User: The target is dihydrodipicolinate reductase from Roseobacteraceae: MTALRLSPYAAAFLACMALPAAAFDRISTKSEFVRTVSGKDLTIFGISVTVQPDGGIGGKAYGRKVEGQWSWRDGYFCRDLFWGDMDLGPNCQEVRVNGDVIRFQSDKGTGRFADLTMR

The starting nanobody, numbered sequentially like the target, is: EVQLVESGGGLVQAGGSLRLSCAASGFTSRIDIMGWYRQAPGKQRVVVASITADGVTHYPDSVKGRFTISRDNAKNTVYLQMNSLKPEDTAVYYCAKLDMASLSLLHWGQGTQVTVSS

Advisor: All structures and binding effects here come from computation rather than measurement.

User: If we make p.Leu106Phe in the binder, do we lose affinity?

Advisor: No, predicted affinity is kept. Leucine and phenylalanine at this CDR3 position both lie against target Arg112, so the ring seems to add little. The starting nanobody remains the best design so far.

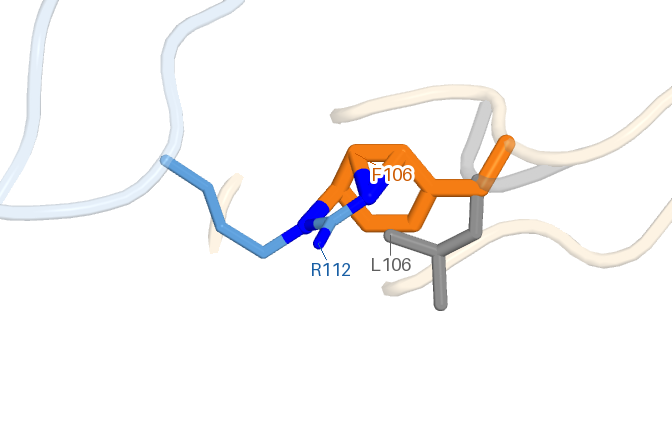
The p.Leu106Phe replacement, old side chain gray and new orange, with target Arg112 in blue. Throughout, dashed lines are the polar contacts of just the one model drawn; the text follows the consensus of the predictions, so the two can differ.

User: Could p.Arg30Lys, p.Val56Ala and p.Ser102Arg together weaken the interaction?

Advisor: Unlikely; it is expected to stay similar, and none is kept. In CDR1, Lys30 grazes target Met86 as arginine does, while CDR2's Ala56 newly brushes target Arg64. In CDR3, Arg102 replaces faint contacts with packing against target Ser106 and a salt bridge to Asp107, without evident net benefit.

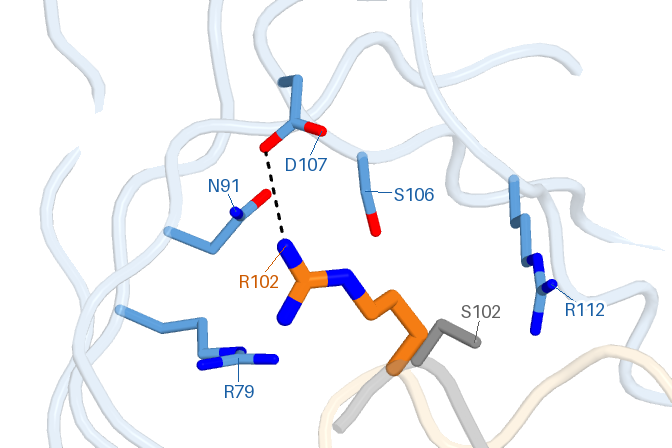
The p.Ser102Arg replacement with target Ser106, Asp107 and Arg112.

User: I'm worried p.Ile31Ala with p.Ser104Ala might wreck binding. Should I be?

Advisor: No, predicted binding improves greatly, making this the best design so far. In CDR1, Ile31 rests on target Met86, whereas Ala31 only skims Trp83, Met86 and Leu88. In CDR3, Ala104 settles against target Arg112, which serine hardly reaches. Shedding bulk or a hydroxyl may let the loops seat better, but neither replacement is tested alone.

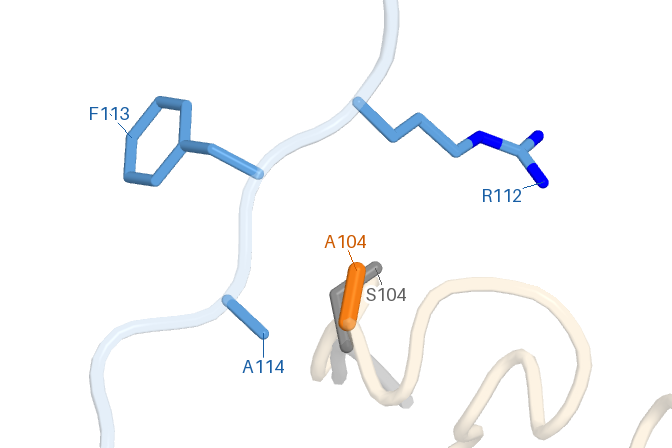
The p.Ser104Ala replacement beside target Arg112, Phe113 and Ala114.

User: Is combining p.Thr52Trp, p.His58Trp and p.Met100Val favourable for binding?

Advisor: No, it is predicted to be very unfavourable, and is dropped. Beforehand, CDR2's Thr52 meets target Trp83, its His58 meets target Tyr62 and Gly63, and CDR3's Met100 nestles among target Ile47, Tyr62, Trp83 and Leu88. The candidate cannot be placed reliably, so crowding by tryptophans and valine's shorter reach are only possible causes.

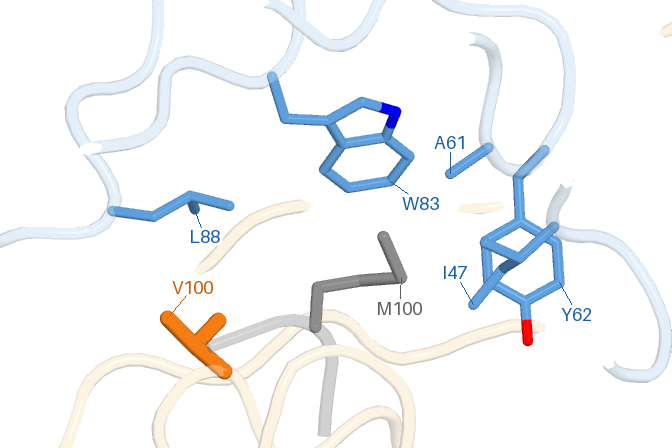
The p.Met100Val replacement among target Ile47, Tyr62, Trp83 and Leu88.

User: Would the p.Ser102Thr candidate bind less well than the best design so far?

Advisor: Yes, it is predicted to bind less well, so serine stays. Serine lightly touches target Ser106, Arg112 and Ala114, while threonine presses on Arg112. Meanwhile binder Met100 loses target Tyr62, and binder Leu103 loses target Ile47. The added methyl may nudge CDR3 off these hydrophobic contacts.

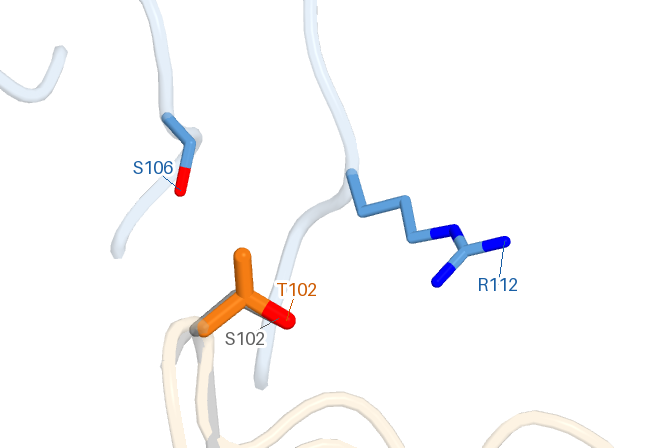
The p.Ser102Thr replacement near target Ser106 and Arg112.

User: Could p.Arg30Thr, p.Leu103Met and p.Ala104Ile cost the binder some grip?

Advisor: Yes, the modelled grip loosens sharply, and all are discarded. Before the change, binder Arg30 grazes target Met86, while CDR3's Leu103 and Ala104 sit against target Ile47 and Arg112, respectively. Isoleucine might be too bulky there, but with no dependable pose, contacts cannot settle the cause.

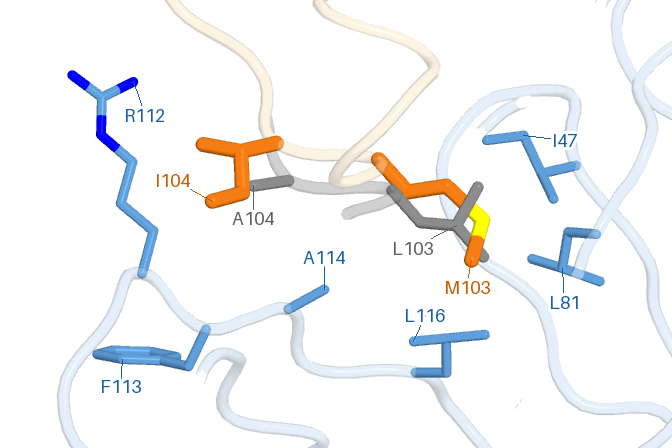
The p.Leu103Met and p.Ala104Ile replacements with target Ile47, Leu81 and Arg112.

User: If we make p.Leu103Tyr and p.Ala104Trp, do we lose affinity?

Advisor: Yes, computed affinity falls, so neither is adopted. Binder Tyr103 leaves target Ile47 for Ser106 and a hydrogen bond to Asn91. Binder Trp104 trades target Arg112 for the hydrophobic strand residues Ile47, Val49, Leu81 and Leu116. The nanobody shifts, losing its Asp99 salt bridge to target Arg112 and contacts with Tyr62 and Gly63, which may outweigh the new packing.

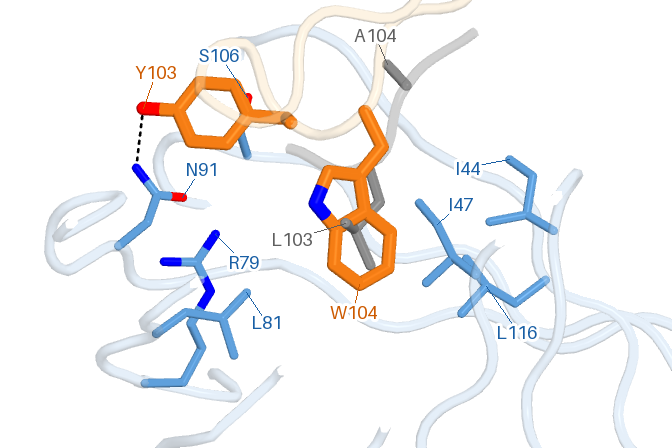
The p.Ala104Trp and p.Leu103Tyr replacements with target Ile47, Leu81, Asn91 and Leu116.

User: Could p.Leu105Val weaken the interaction?

Advisor: Unlikely; it is expected to strengthen it, giving a new best design so far. This CDR3 residue exchanges packing against target Phe45 for a backbone hydrogen bond to Arg112. As the binder repositions, its His58 and Pro60 cover target Phe45, and its Arg30 pairs with target Asp85, though its Asp99 salt bridge to target Arg112 breaks. The benefit may come from this reseating rather than valine's own side chain.

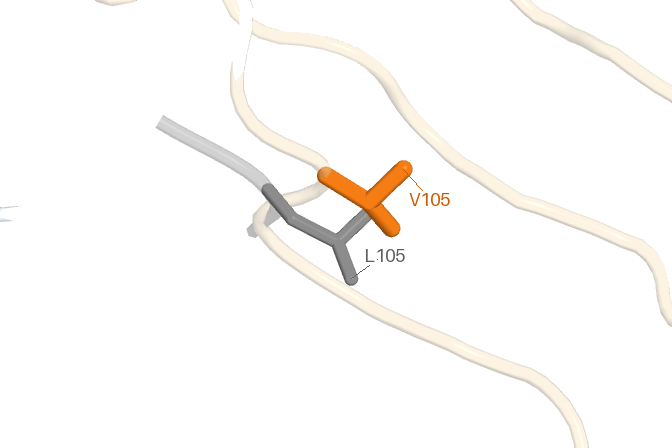
The p.Leu105Val replacement, with the old binder laid onto the new pose.

User: Should I worry that p.Ala101Asp might wreck binding?

Advisor: Binding is predicted to worsen, so alanine stays. Either CDR3 residue makes a backbone hydrogen bond to target Arg79, and aspartate adds no salt bridge there. The binder moves, regaining its Asp99 pairing with target Arg112 but losing its Arg30 pairing with target Asp85. Its Val47 and His58 also leave target Phe45, perhaps undoing the earlier reseating.

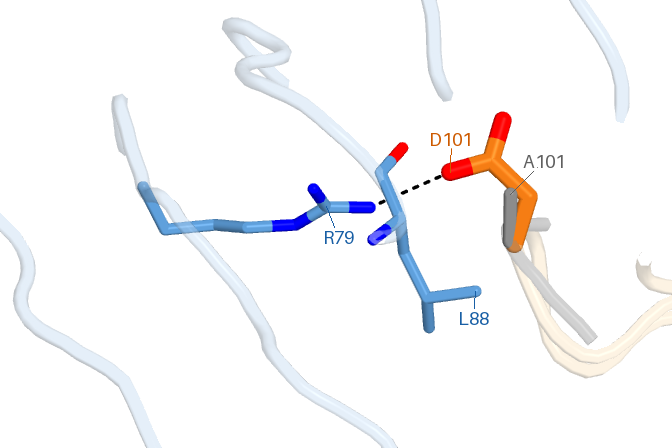
The p.Ala101Asp replacement beside target Arg79 and Leu88.

User: Could you say whether p.Arg30Glu, p.Ser102Leu and p.Val105Pro are favourable together?

Advisor: They are predicted to be strongly unfavourable, and are left out. Binder Glu30 loses arginine's contacts with target Asp85 and Met86, possibly through charge repulsion. Binder Leu102 leans on target Arg112, while binder Pro105 gives up the backbone hydrogen bond there for target Phe45. The pose changes, pulling binder His58 and Pro60 off that ring.

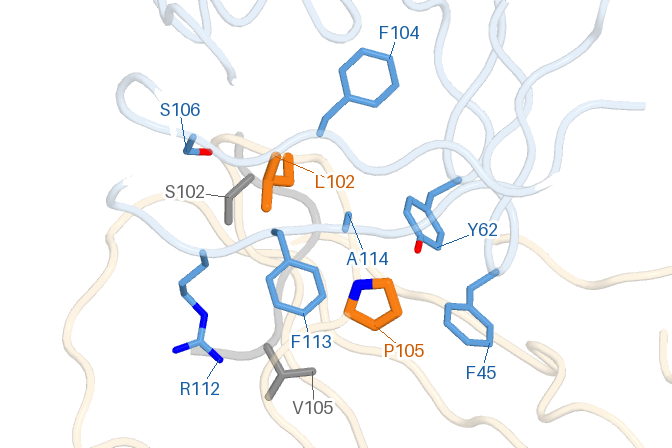
The p.Ser102Leu and p.Val105Pro replacements with target Phe45 and Arg112.

User: Would a candidate with p.Ser50Asp, p.Val56Thr and p.Leu98His bind less well?

Advisor: Yes, far less well by prediction, so it is set aside. In CDR2, faint contacts become firmer: Asp50 meets target Phe45 and hydrogen-bonds to Tyr62, which binder Thr56 also contacts. But CDR3's His98 loses leucine's hold on target Tyr62. That loss, or burying a charge beside aromatic rings, could be responsible.

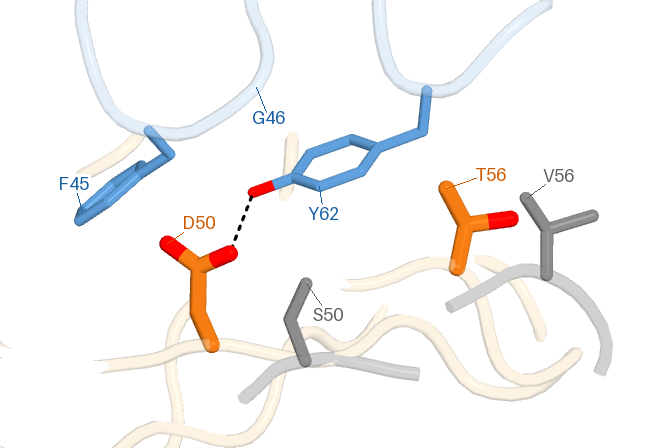
The p.Ser50Asp and p.Val56Thr replacements near target Phe45 and Tyr62.

User: Could p.Arg30Tyr cost the binder some grip?

Advisor: No, the modelled grip stays about as before, and arginine is retained. Tyrosine swaps the salt bridge to target Asp85 and contact with Met86 for packing and a hydrogen bond with target Arg64. The two arrangements seem roughly equivalent.

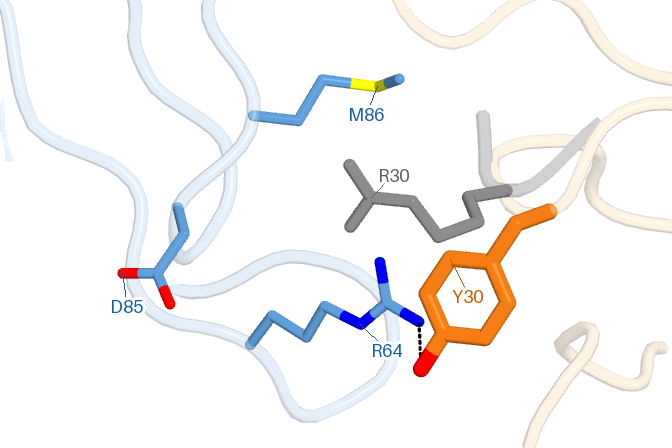
The p.Arg30Tyr replacement with target Arg64, Asp85 and Met86.

User: If we make p.Met100Trp, do we lose affinity?

Advisor: Yes, predicted affinity falls steeply, so methionine stays. Its flexible chain fits against target Tyr62 and Trp83, whereas tryptophan yields no trustworthy pose. Since the valine-containing candidate also fares poorly, this site may need methionine's shape as well as its hydrophobicity.

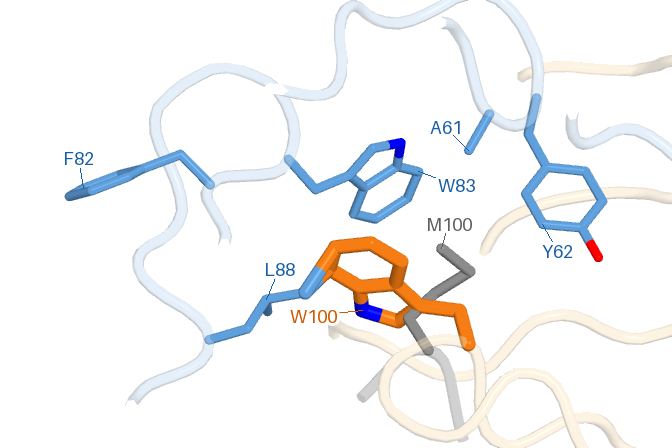
The p.Met100Trp replacement among target Tyr62, Trp83 and Leu88.

User: Could p.Thr52Glu, p.Ser102Asp and p.Leu103Lys weaken the interaction?

Advisor: Yes, they are expected to weaken it severely, and none is carried forward. Beforehand, binder Thr52 contacts target Trp83, binder Ser102 skims the strands around target Arg112, and binder Leu103 covers target Ile47 and Ala114. Charges probably suit the nonpolar sites badly, though the new pose is too uncertain to confirm it.

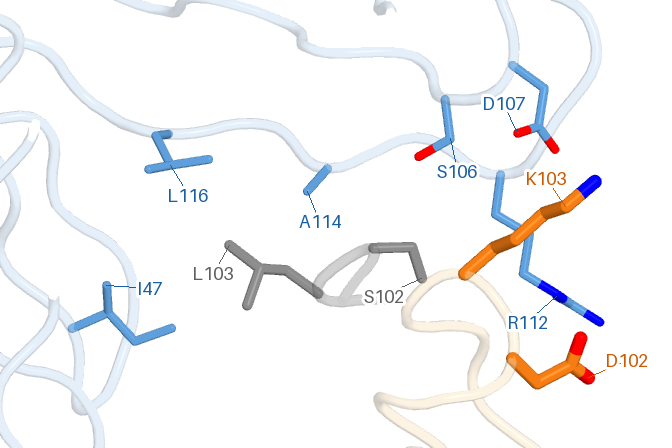
The p.Leu103Lys and p.Ser102Asp replacements laid onto the earlier pose, near target Ile47, Asp107 and Arg112.

User: I'm worried p.Leu106Asp might wreck binding. Should I be?

Advisor: No, it is predicted to enhance binding, and this becomes the best design so far. Both residues lie against target Arg112, so contacts alone don't explain the gain. A negative charge may complement arginine better than leucine or phenylalanine does, although no salt bridge appears.

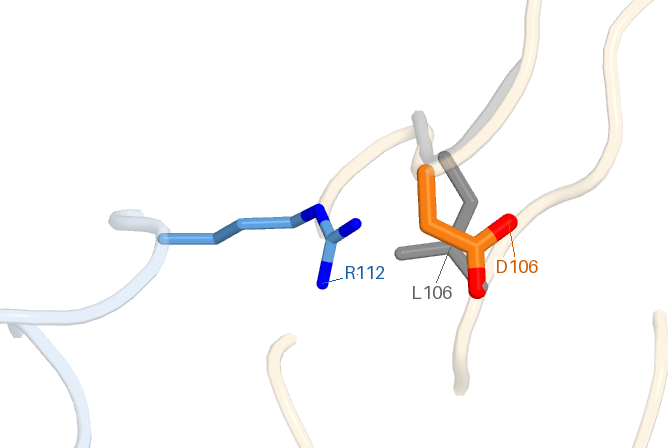
The p.Leu106Asp replacement beside target Arg112.

User: Is the combination of p.Thr52Phe, p.Val56Leu and p.His58Phe favourable?

Advisor: No, it is computed to be highly unfavourable, and is dropped. Before the change, binder Thr52 and Val56 both brush target Tyr62, while binder His58 rests on target Phe45 and Tyr62. No reliable pose emerges afterwards; CDR2 may lack room for the larger side chains.

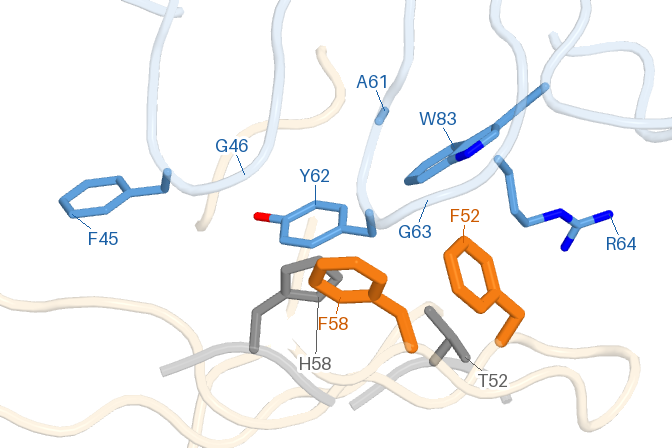
The p.Thr52Phe and p.His58Phe replacements with target Phe45, Tyr62 and Trp83.

User: Would a candidate with p.Ile33Val, p.Leu98Arg and p.Leu103Phe bind less well?

Advisor: No, it is predicted to bind better, becoming the best design so far. CDR1's Val33 keeps isoleucine's contacts with target Tyr62 and Trp83. Binder Arg98 preserves packing against target Tyr62 and adds a hydrogen bond. Binder Phe103 reaches beyond target Ile47 to Val49 and Leu81, plausibly suiting this hydrophobic patch because it lacks tyrosine's hydroxyl. No single replacement can take the credit.

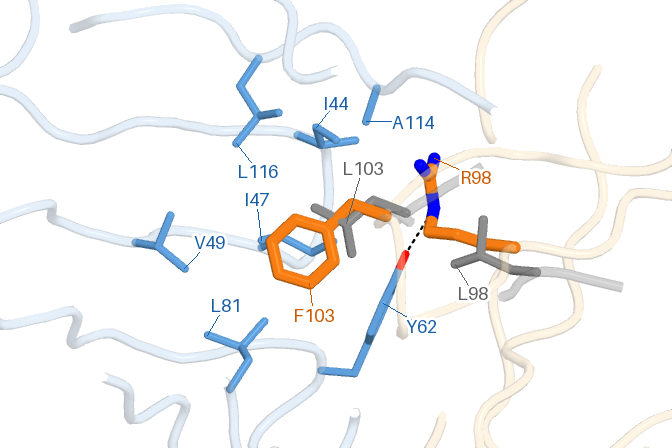
The p.Leu103Phe and p.Leu98Arg replacements with target Ile47, Val49, Tyr62 and Leu81.

User: Could p.Arg98Gly, p.Ser102Tyr and p.Phe103Leu cost the binder some grip?

Advisor: Yes, the predicted grip loosens greatly, so none is kept. Binder Gly98 has no side chain to hold target Tyr62, and binder Leu103 retains target Ile47 and Leu81 but loses Val49. Binder Tyr102 presses on target Arg112, which serine only skims, apparently without making up for those losses.

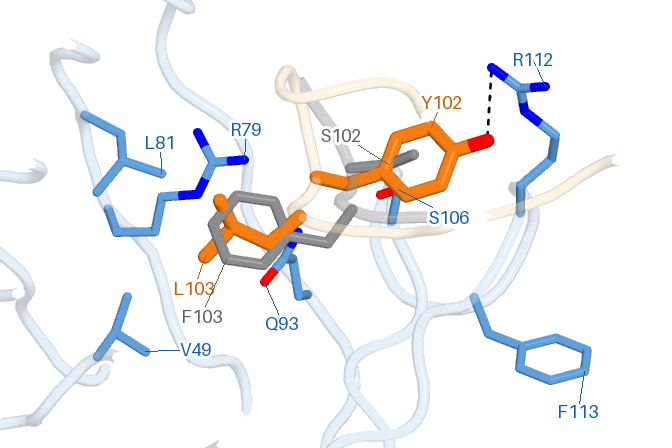
The p.Phe103Leu and p.Ser102Tyr replacements near target Val49, Leu81 and Arg112.

User: Which design is best overall?

Advisor: It carries p.Ile31Ala, p.Ile33Val, p.Leu98Arg, p.Leu103Phe, p.Ser104Ala, p.Leu105Val and p.Leu106Asp. Its interface is confidently modelled, and it is predicted to bind far better than the start: EVQLVESGGGLVQAGGSLRLSCAASGFTSRADVMGWYRQAPGKQRVVVASITADGVTHYPDSVKGRFTISRDNAKNTVYLQMNSLKPEDTAVYYCAKRDMASFAVDHWGQGTQVTVSS

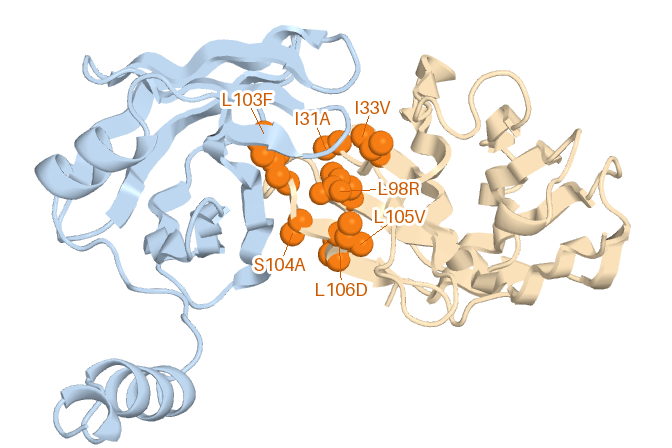
The final complex, target pale blue and binder pale orange, with side chains that differ from the start as orange spheres.

User: What does this target want from a binder?

Advisor: The predictions favour closely fitted coverage of its hydrophobic residues. Binder position 103 suits phenylalanine against target Ile47, Val49 and Leu81, and position 100 suits flexible methionine beside target Tyr62 and Trp83. Position 98 should reach target Tyr62, as arginine does. Binder Val33 and Thr52 add compact packing there, while its Val47, His58 and Pro60 cover target Phe45.

They also favour small binder residues at 31, 101, 102 and 104, valine at 105 and aspartate at 106, with backbone hydrogen bonds from 101 and 106 to target Arg79 and Arg112. They argue against tryptophan at 100, aspartate at 101 and threonine at 102. Bulky aromatics at 52 and 58 and charges at 50, 52 or 103 also look risky, though these, like several of the preferences, rest on combined replacements.